The target was epoxyqueuosine reductase, the enzyme that completes the synthesis of the tRNA nucleoside queuosine. The site was a patch of helices and loops, approached by the four-stranded sheet of a 94-residue minibinder.

Target sequence: MTDLTTALKTEAGAVGFSDCRICRPTDVPEVMARLQAFVAEGRHGQMGWMAERMNWRGDPAALWPEARSVIMLAENYGPESDPLAVLSERDRGAVSVYAQGRDYHDVVKKRLKRLGRWLIDAAGTSPEIKVFVDTAPVMEKPLGQAAGLGWQGKHTNLVSRRLGSWFFLGCIFTTLDLEVDGAEVDHCGSCRKCLDVCPTGAFPAPYQLDARRCISYLTIEHSGPVDEALRPGLGNRIYGCDDCLAVCPWNKFAQAASEVKYEHKVGAPVLTDLVRLDDAAFRARFSGSPIKRIGRDRMVRNVLYAIGNAGEARLREAARPLCEDDDATVRDAARWAVTQPVD

Starting binder sequence: DDDDDEEENQKLNDELVERVKNLSDKFYEFNAKYKNKTIVVALFAKEGVKKKDGKEVAKLIRKEIKKVMDYEEARVIYIGEEGVLEVIFRKKDD

Backbone model:
Amino acid sequence: MTDLTTALKTEAGAVGFSDCRICRPTDVPEVMARLQAFVAEGRHGQMGWMAERMNWRGDPAALWPEARSVIMLAENYGPESDPLAVLSERDRGAVSVYAQGRDYHDVVKKRLKRLGRWLIDAAGTSPEIKVFVDTAPVMEKPLGQAAGLGWQGKHTNLVSRRLGSWFFLGCIFTTLDLEVDGAEVDHCGSCRKCLDVCPTGAFPAPYQLDARRCISYLTIEHSGPVDEALRPGLGNRIYGCDDCLAVCPWNKFAQAASEVKYEHKVGAPVLTDLVRLDDAAFRARFSGSPIKRIGRDRMVRNVLYAIGNAGEARLREAARPLCEDDDATVRDAARWAVTQPVD
Amino acid sequence: DDDDDEEENQKLNDELVERVKNLSDKFYEFNAKYKNKTIVVALFAKEGVKKKDGKEVAKLIRKEIKKVMDYEEARVIYIGEEGVLEVIFRKKDD
């Protein structure tokens, strides 16, 4: 098993993962209580799926009782430059770093399946495996900490001493009894940069997130109008938010160590180009990007909020035709945008 | 022998952090990464700690690096309120 575990970690690197660590399904006893509190307080917002299958989501050992090991994997995607630079470009939309390349769900899932097939062959004992990314009832961040990939920082994202926080997670459950790694400990220290930078105050306390106030949630997961009180804090962020990650000192340390490059299909798009997209043009523009998943109406909603925040009369005039859009949420956003102050 | 090198490099990184964490009380956290005769040591500055404090400690850290490893390049990185400062030492400059 020691040789198999070492060979697995080598193969994980060969297929493109930046780190591979192993824990037990039982190494996260605290997750159920934390999940229950988060959902009970409504902090998940419209993400009703977080309240579904909590008996498995909060307890990985219950998800698959025969599993003996959890293989936690990280794939680095970090930027080579300051991702916050676009925030000063009033006529452009800020897109989170992770969304500037191919949709990571497909890439990570393919690599997990490849690694899983390799593991079955290498073990020679017909082990069982289950591959999970994103959509399964699995709390990947606590498992990542238990396996030693990193720790959940004050912003609640996993932070690695080697990689910073710019990485995707994936996991493989297996009946193999692999040699486990040790859990990671907290390395945030006295730093509060992520809490202080948040434009919408989404952190009621360190290590706690209220997703209902988070710009990433608001631009990606939230259907319908965003609360007017939150709209100014969006700035020009039209998909996701990198503020809390970008200011983290651990990301500054990890910056030179980025080995993985993603093709950037979406950079700093011009707001007036995006605001007029119909559905067909939207789908063509964002083909292969995770942005396609939110649909035209949600993207145009987000663009209209950015236009309203820009304070530029020319942009405001570009929003005016959308006051008659077929979609009610787009109309609401456009009518708000045209009433905002201009310089 | 790559696996052995990686584990040995991690032990060196951990030893170096233990040595340098007591050279100054101005930093709340440290990290080190050694590979291919290059060592990077990060200093995570407390509030109010300036780049000049990082420069001062970097000289002491250079001496500690020499005690634990052979290197061609050492980079000591201050990370704090004033941004990032990198102090580079090369073996040829000894």

Every structure and every verdict on binding was computed, not measured.

In the starting model, binder Y28 and E29 lay along the target loop from H187 to G189. Binder N31, V40, A42, F44, I79 and V84 covered a helical surface formed by target P249, W250, K252 and F253. Each round mutated the reference, meaning the best design so far, beginning with this one.

Round 1 introduced N31G, which was expected to give stronger binding than the reference. The asparagine had hydrogen-bonded to the backbone of target R161 and rested against W250 and F253, whereas glycine only grazed the two rings. Binder V84 also left target K252. These losses did not explain the gain, although a small residue may have fitted more easily beside the rings. N31G was carried forward.

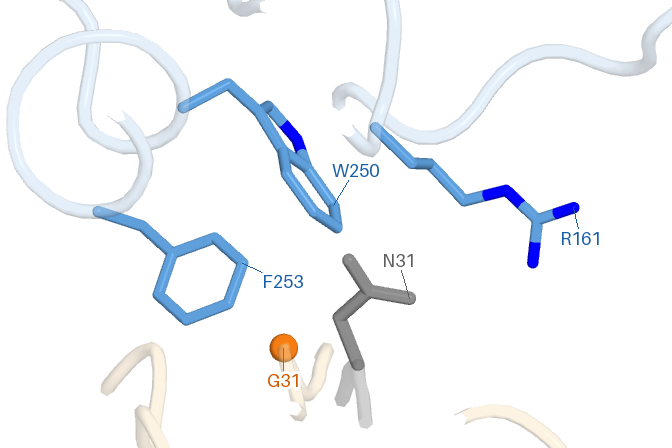
N31G beside target R161, W250 and F253, with the old side chain in gray, the new residue in orange and target residues in blue. Each close-up shows one of several predicted models, with close polar atoms joined by dashes; a bond that most other predictions lack is treated as absent in the text.

Round 2 combined I77A and E81K, and the predicted effect on binding was highly unfavorable. Binder I77 had brushed target A256, and E81 had brushed K193, but the variant could not be placed reliably. Lysine may have repelled K193, or alanine may have left a gap in the packing; the round did not separate the two. Neither was kept.

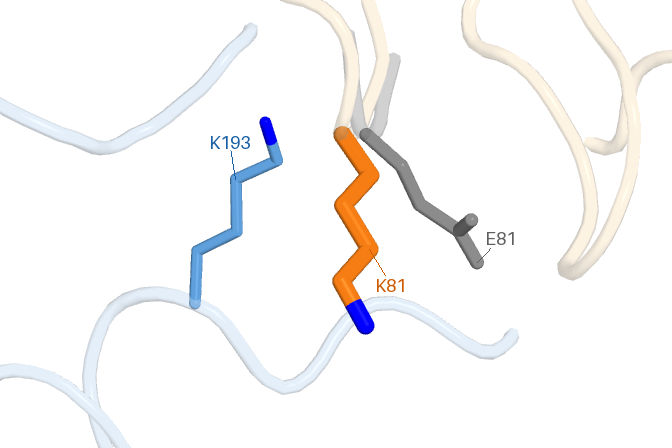
E81K near target K193, with the variant laid onto the reference pose.

In round 3, the E7W, K33M and G80E variant was modelled as engaging the target about as strongly as the reference did. Methionine gave up a hydrogen bond to the backbone of target A257 but added packing against F253. Binder position 80 lost its backbone hydrogen bond to target K193, and W7 found no lasting partner. Gains and losses may have cancelled, and the reference stood.

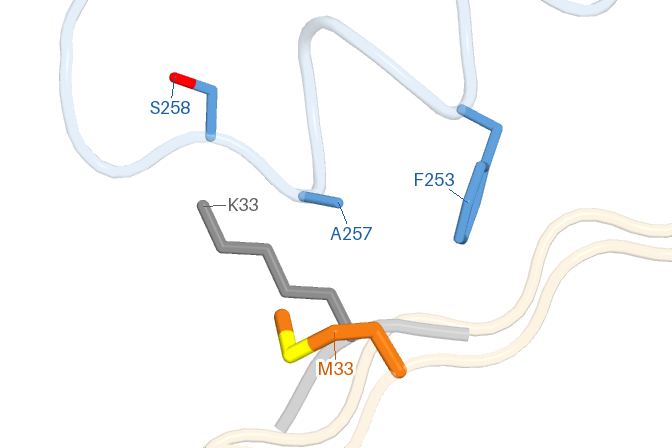
K33M with target F253, A257 and S258.

Following I79A in round 4, the binder was predicted to bind more weakly. Isoleucine had spanned target P249, K252 and F253, while alanine reached only P249. The binder shifted and shed other contacts, including that of its Y28 with target C191. The larger hydrophobic side chain probably helped to seat the sheet, and it was retained.

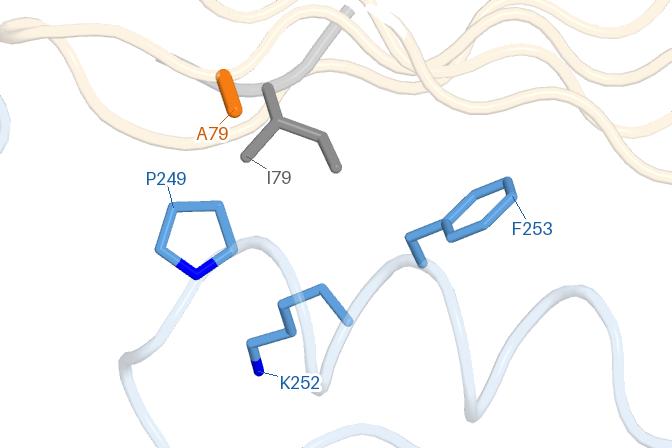
I79A with target P249, K252 and F253.

Next to the reference, the F44E variant of round 5 bound far worse in the prediction. The phenylalanine had nestled against target P249, W250 and F253, and no dependable complex emerged without it. Burying a carboxylate among these nonpolar rings would presumably strip it of water with little in return. The mutation was discarded.

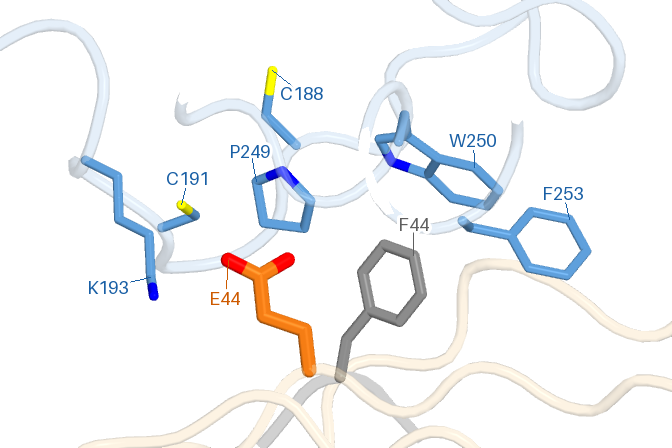
F44E overlaid on the reference pose, among target residues including P249, W250 and F253.

The R75L variant of round 6 was expected to show binding on par with the reference. Arginine had formed a hydrogen bond to the backbone of target A256 and a salt bridge with E259. Leucine made no persistent contact, although binder V84 regained target K252. The two polar links thus seemed dispensable, and the reference was unchanged.

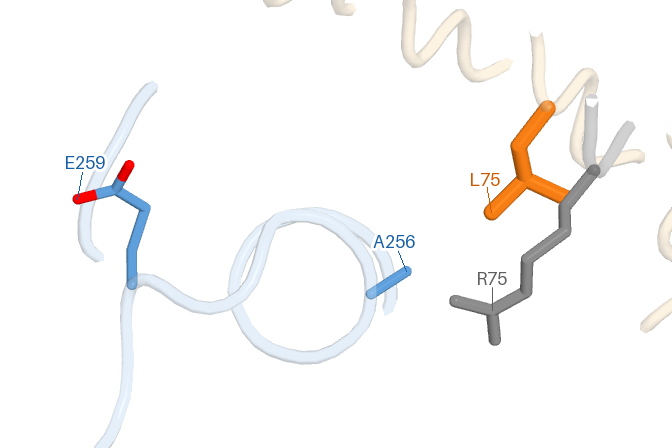
R75L with target A256 and E259.

Round 7 tested I77Y, whose computed effect on binding was strongly unfavorable. Isoleucine had only just reached target A256, and the tyrosine variant had no trustworthy placement. A rigid ring with a polar tip may have been too bulky for the space. The reference kept I77.

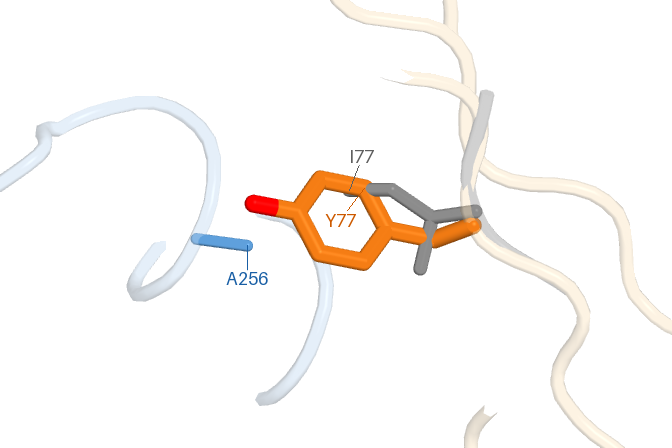
I77Y near target A256, superimposed on the reference pose.

In round 8, the L60E and I77L variant was predicted to engage the target more strongly than the reference did. Leucine settled against target A256, while binder position 60 had no stable contact before or after. Binder V40 gained target A256 and V84 regained K252, although F44 and I79 lost some packing. A flexible aliphatic residue plausibly suited position 77 better than tyrosine had, but a contribution from L60E could not be excluded. Both mutations entered the reference.

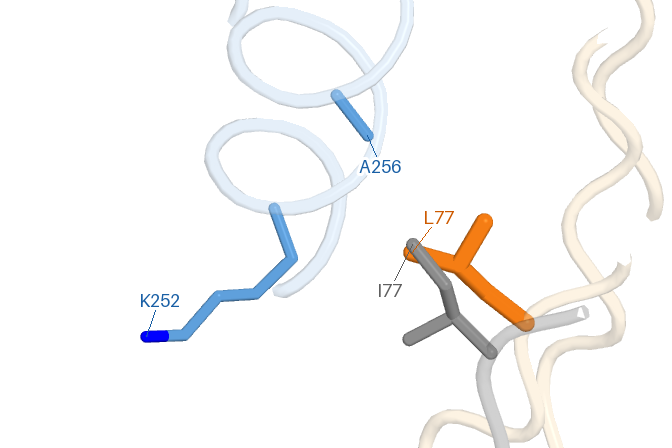
I77L with target K252 and A256.

Following R75E in round 9, modelled binding was much weaker. Arginine had still donated a hydrogen bond to the backbone of target A256, and the variant found no convincing position. Since leucine had been tolerated earlier, losing that bond was an unlikely sole cause. More probably, the new negative charge was repelled by target E259. The mutation was dropped.

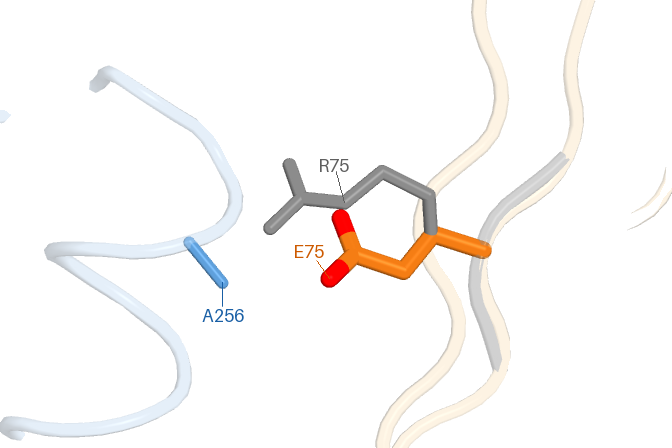
R75E near target A256, laid onto the reference pose.

Compared with the reference, the Y28V and V40W variant of round 10 was predicted to bind worse. Binder position 28 exchanged target C188 and C191 for H187, keeping G189, and position 40 left F253, A256 and A257 for K252. The binder moved, and its E29 traded a hydrogen bond to target H187 for a salt bridge with R161. Either change in size could have displaced the sheet, and neither was adopted.

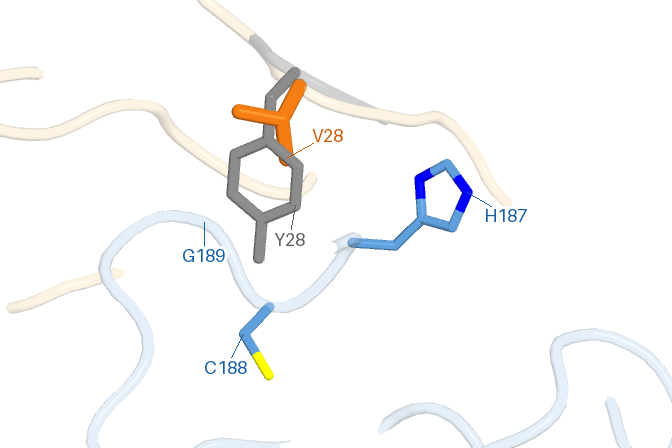
Y28V with target H187, C188 and G189, with the earlier binder laid onto the new pose.

Round 11 brought A42P, expected to give far weaker binding than the reference. Alanine had pressed its methyl group against target F253, whereas the variant's arrangement was uncertain. Proline lacks the backbone hydrogen used in strand pairing, so it may have distorted the binder's second strand. A42 stayed.

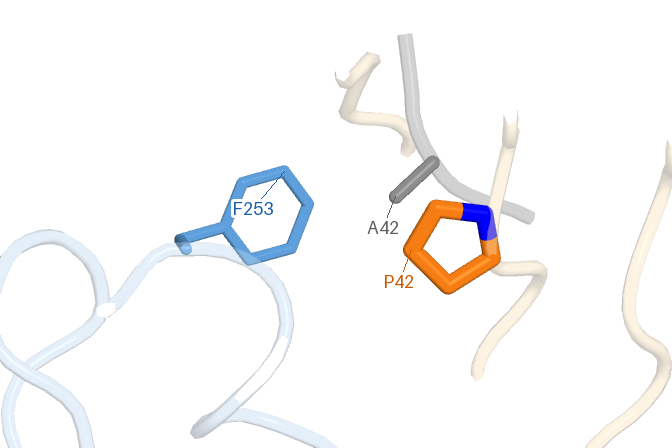
A42P beside target F253.

Round 12 paired R75S with V84Y, with a very unfavorable predicted effect on binding. Binder R75 had bonded to the backbone of target A256, and V84 had leaned on K252; no reliable model showed what replaced these contacts. The earlier tolerance of R75L pointed toward crowding by the tyrosine, but serine need not behave like leucine. Both were set aside.

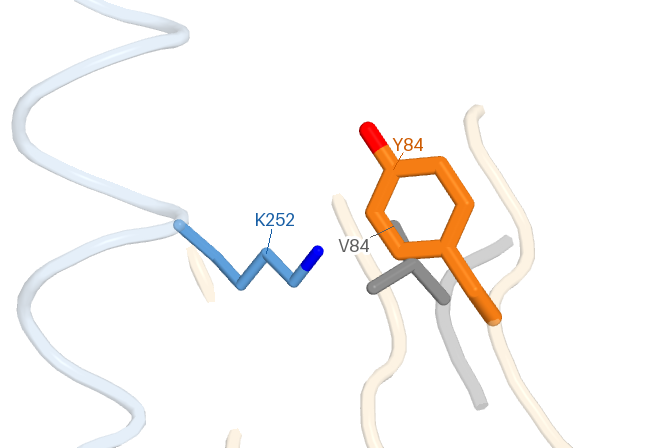
V84Y near target K252, overlaid on the reference pose.

In round 13, the A42S variant was computed to engage the target far less strongly than the reference did. Serine added just a hydroxyl where alanine had met target F253, yet the binder could no longer be positioned with confidence. Together with the proline result, this suggested a snug, nonpolar spot that also needed a regular strand. Alanine again remained.

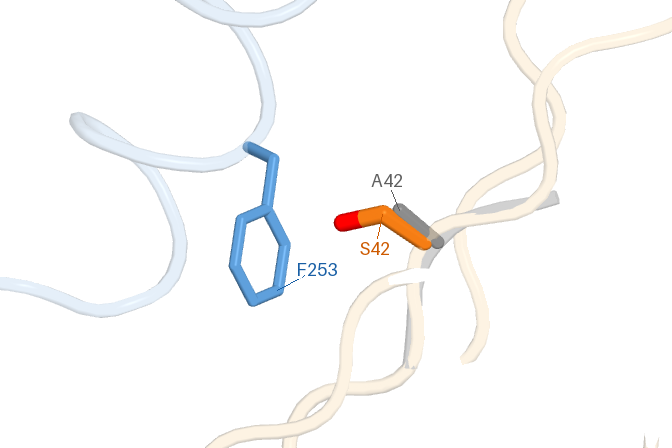
A42S beside target F253, superimposed on the reference pose.

Following N13T, G31A and E81D in round 14, the binder was predicted to bind more strongly. Alanine packed against target W250 and F253, which glycine had only skimmed, and aspartate formed a salt bridge with target K193 that glutamate had not. Binder position 13 stayed out of steady contact. Elsewhere, binder I79 recovered target P249, while V40 lost F253 and A257. The added methyl group and the charge pair were both plausible causes, though neither was tested alone. All three mutations were carried forward.

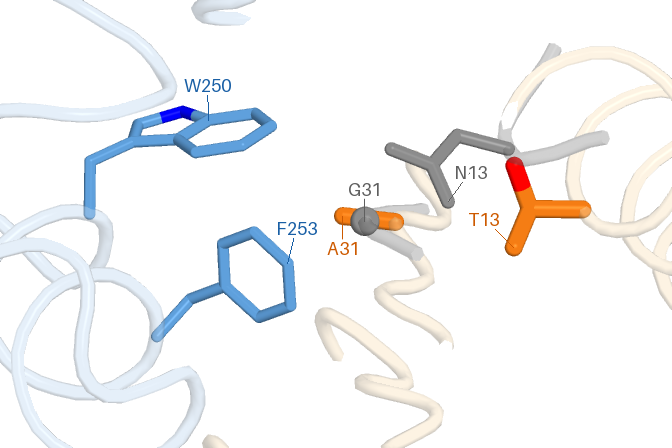
G31A and N13T, shown with target W250 and F253.

Next to this reference, the R19E, A31E and F44G variant of round 15 had far worse predicted binding. Binder A31 and F44 had together covered target P249, W250 and F253, while R19 had no regular partner. The variant yielded no credible complex. Adding a charge beside the target's rings while removing the phenylalanine probably undid the hydrophobic patch, but the share of each mutation was unknown. None was kept.

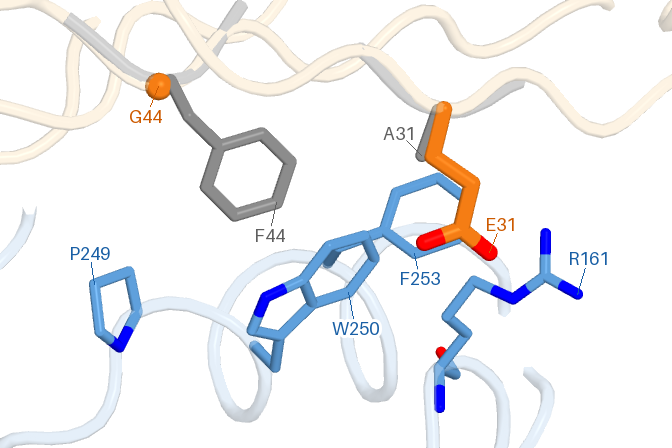
A31E and F44G laid onto the reference pose, with target R161, P249, W250 and F253.

The V84A variant of round 16 was expected to show much weaker binding than the reference. Valine had lain against target K252, and with alanine the binder's placement was unresolved. That contact had come and gone in earlier rounds, so it hardly explained so large a loss. Valine may also have supported the sheet, as beta-branched residues often do, and it was retained.

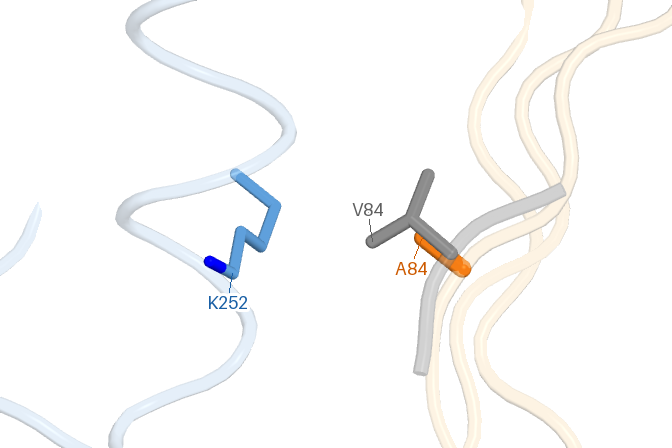
V84A near target K252, overlaid on the reference pose.

The best design overall was that of round 14, predicted to bind far better than the start and with a confidently modelled interface. Its net mutations were N13T, N31A, L60E, I77L and E81D.

Final binder sequence: DDDDDEEENQKLTDELVERVKNLSDKFYEFAAKYKNKTIVVALFAKEGVKKKDGKEVAKEIRKEIKKVMDYEEARVLYIGDEGVLEVIFRKKDD

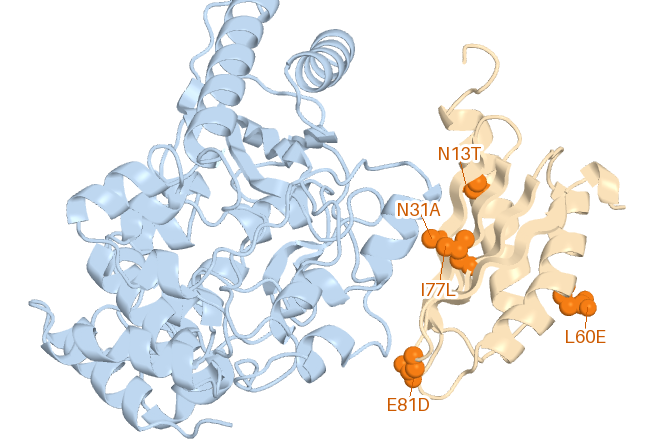
The final complex, with the target in pale blue, the binder in pale orange and side chains that differ from the start as orange spheres.

Taken together, the predictions favored a sheet with a closely fitted nonpolar face over target P249, W250 and F253. On the binder, this meant an aromatic F44 and small alanines at 31 and 42. Medium-sized aliphatic residues bordered them: V40 and L77 against target A256, I79 against P249 and K252, and V84 against K252. At the rim, binder Y28 covered the target loop at C188, G189 and C191, and binder E29 hydrogen-bonded to target H187. Complementary charges paired binder D81 with target K193 and binder K33 with target E259, although a variant lacking K33 had fared about as well as its reference.

The predictions disfavored charge at binder position 44, serine or proline at 42, tyrosine at 77, glutamate at 75, and trimming 79 or 84 to alanine. Lysine at 81, glutamate at 31, a smaller residue at 28 and large rings at 40 or 84 were also suspect, but were seen only alongside other mutations.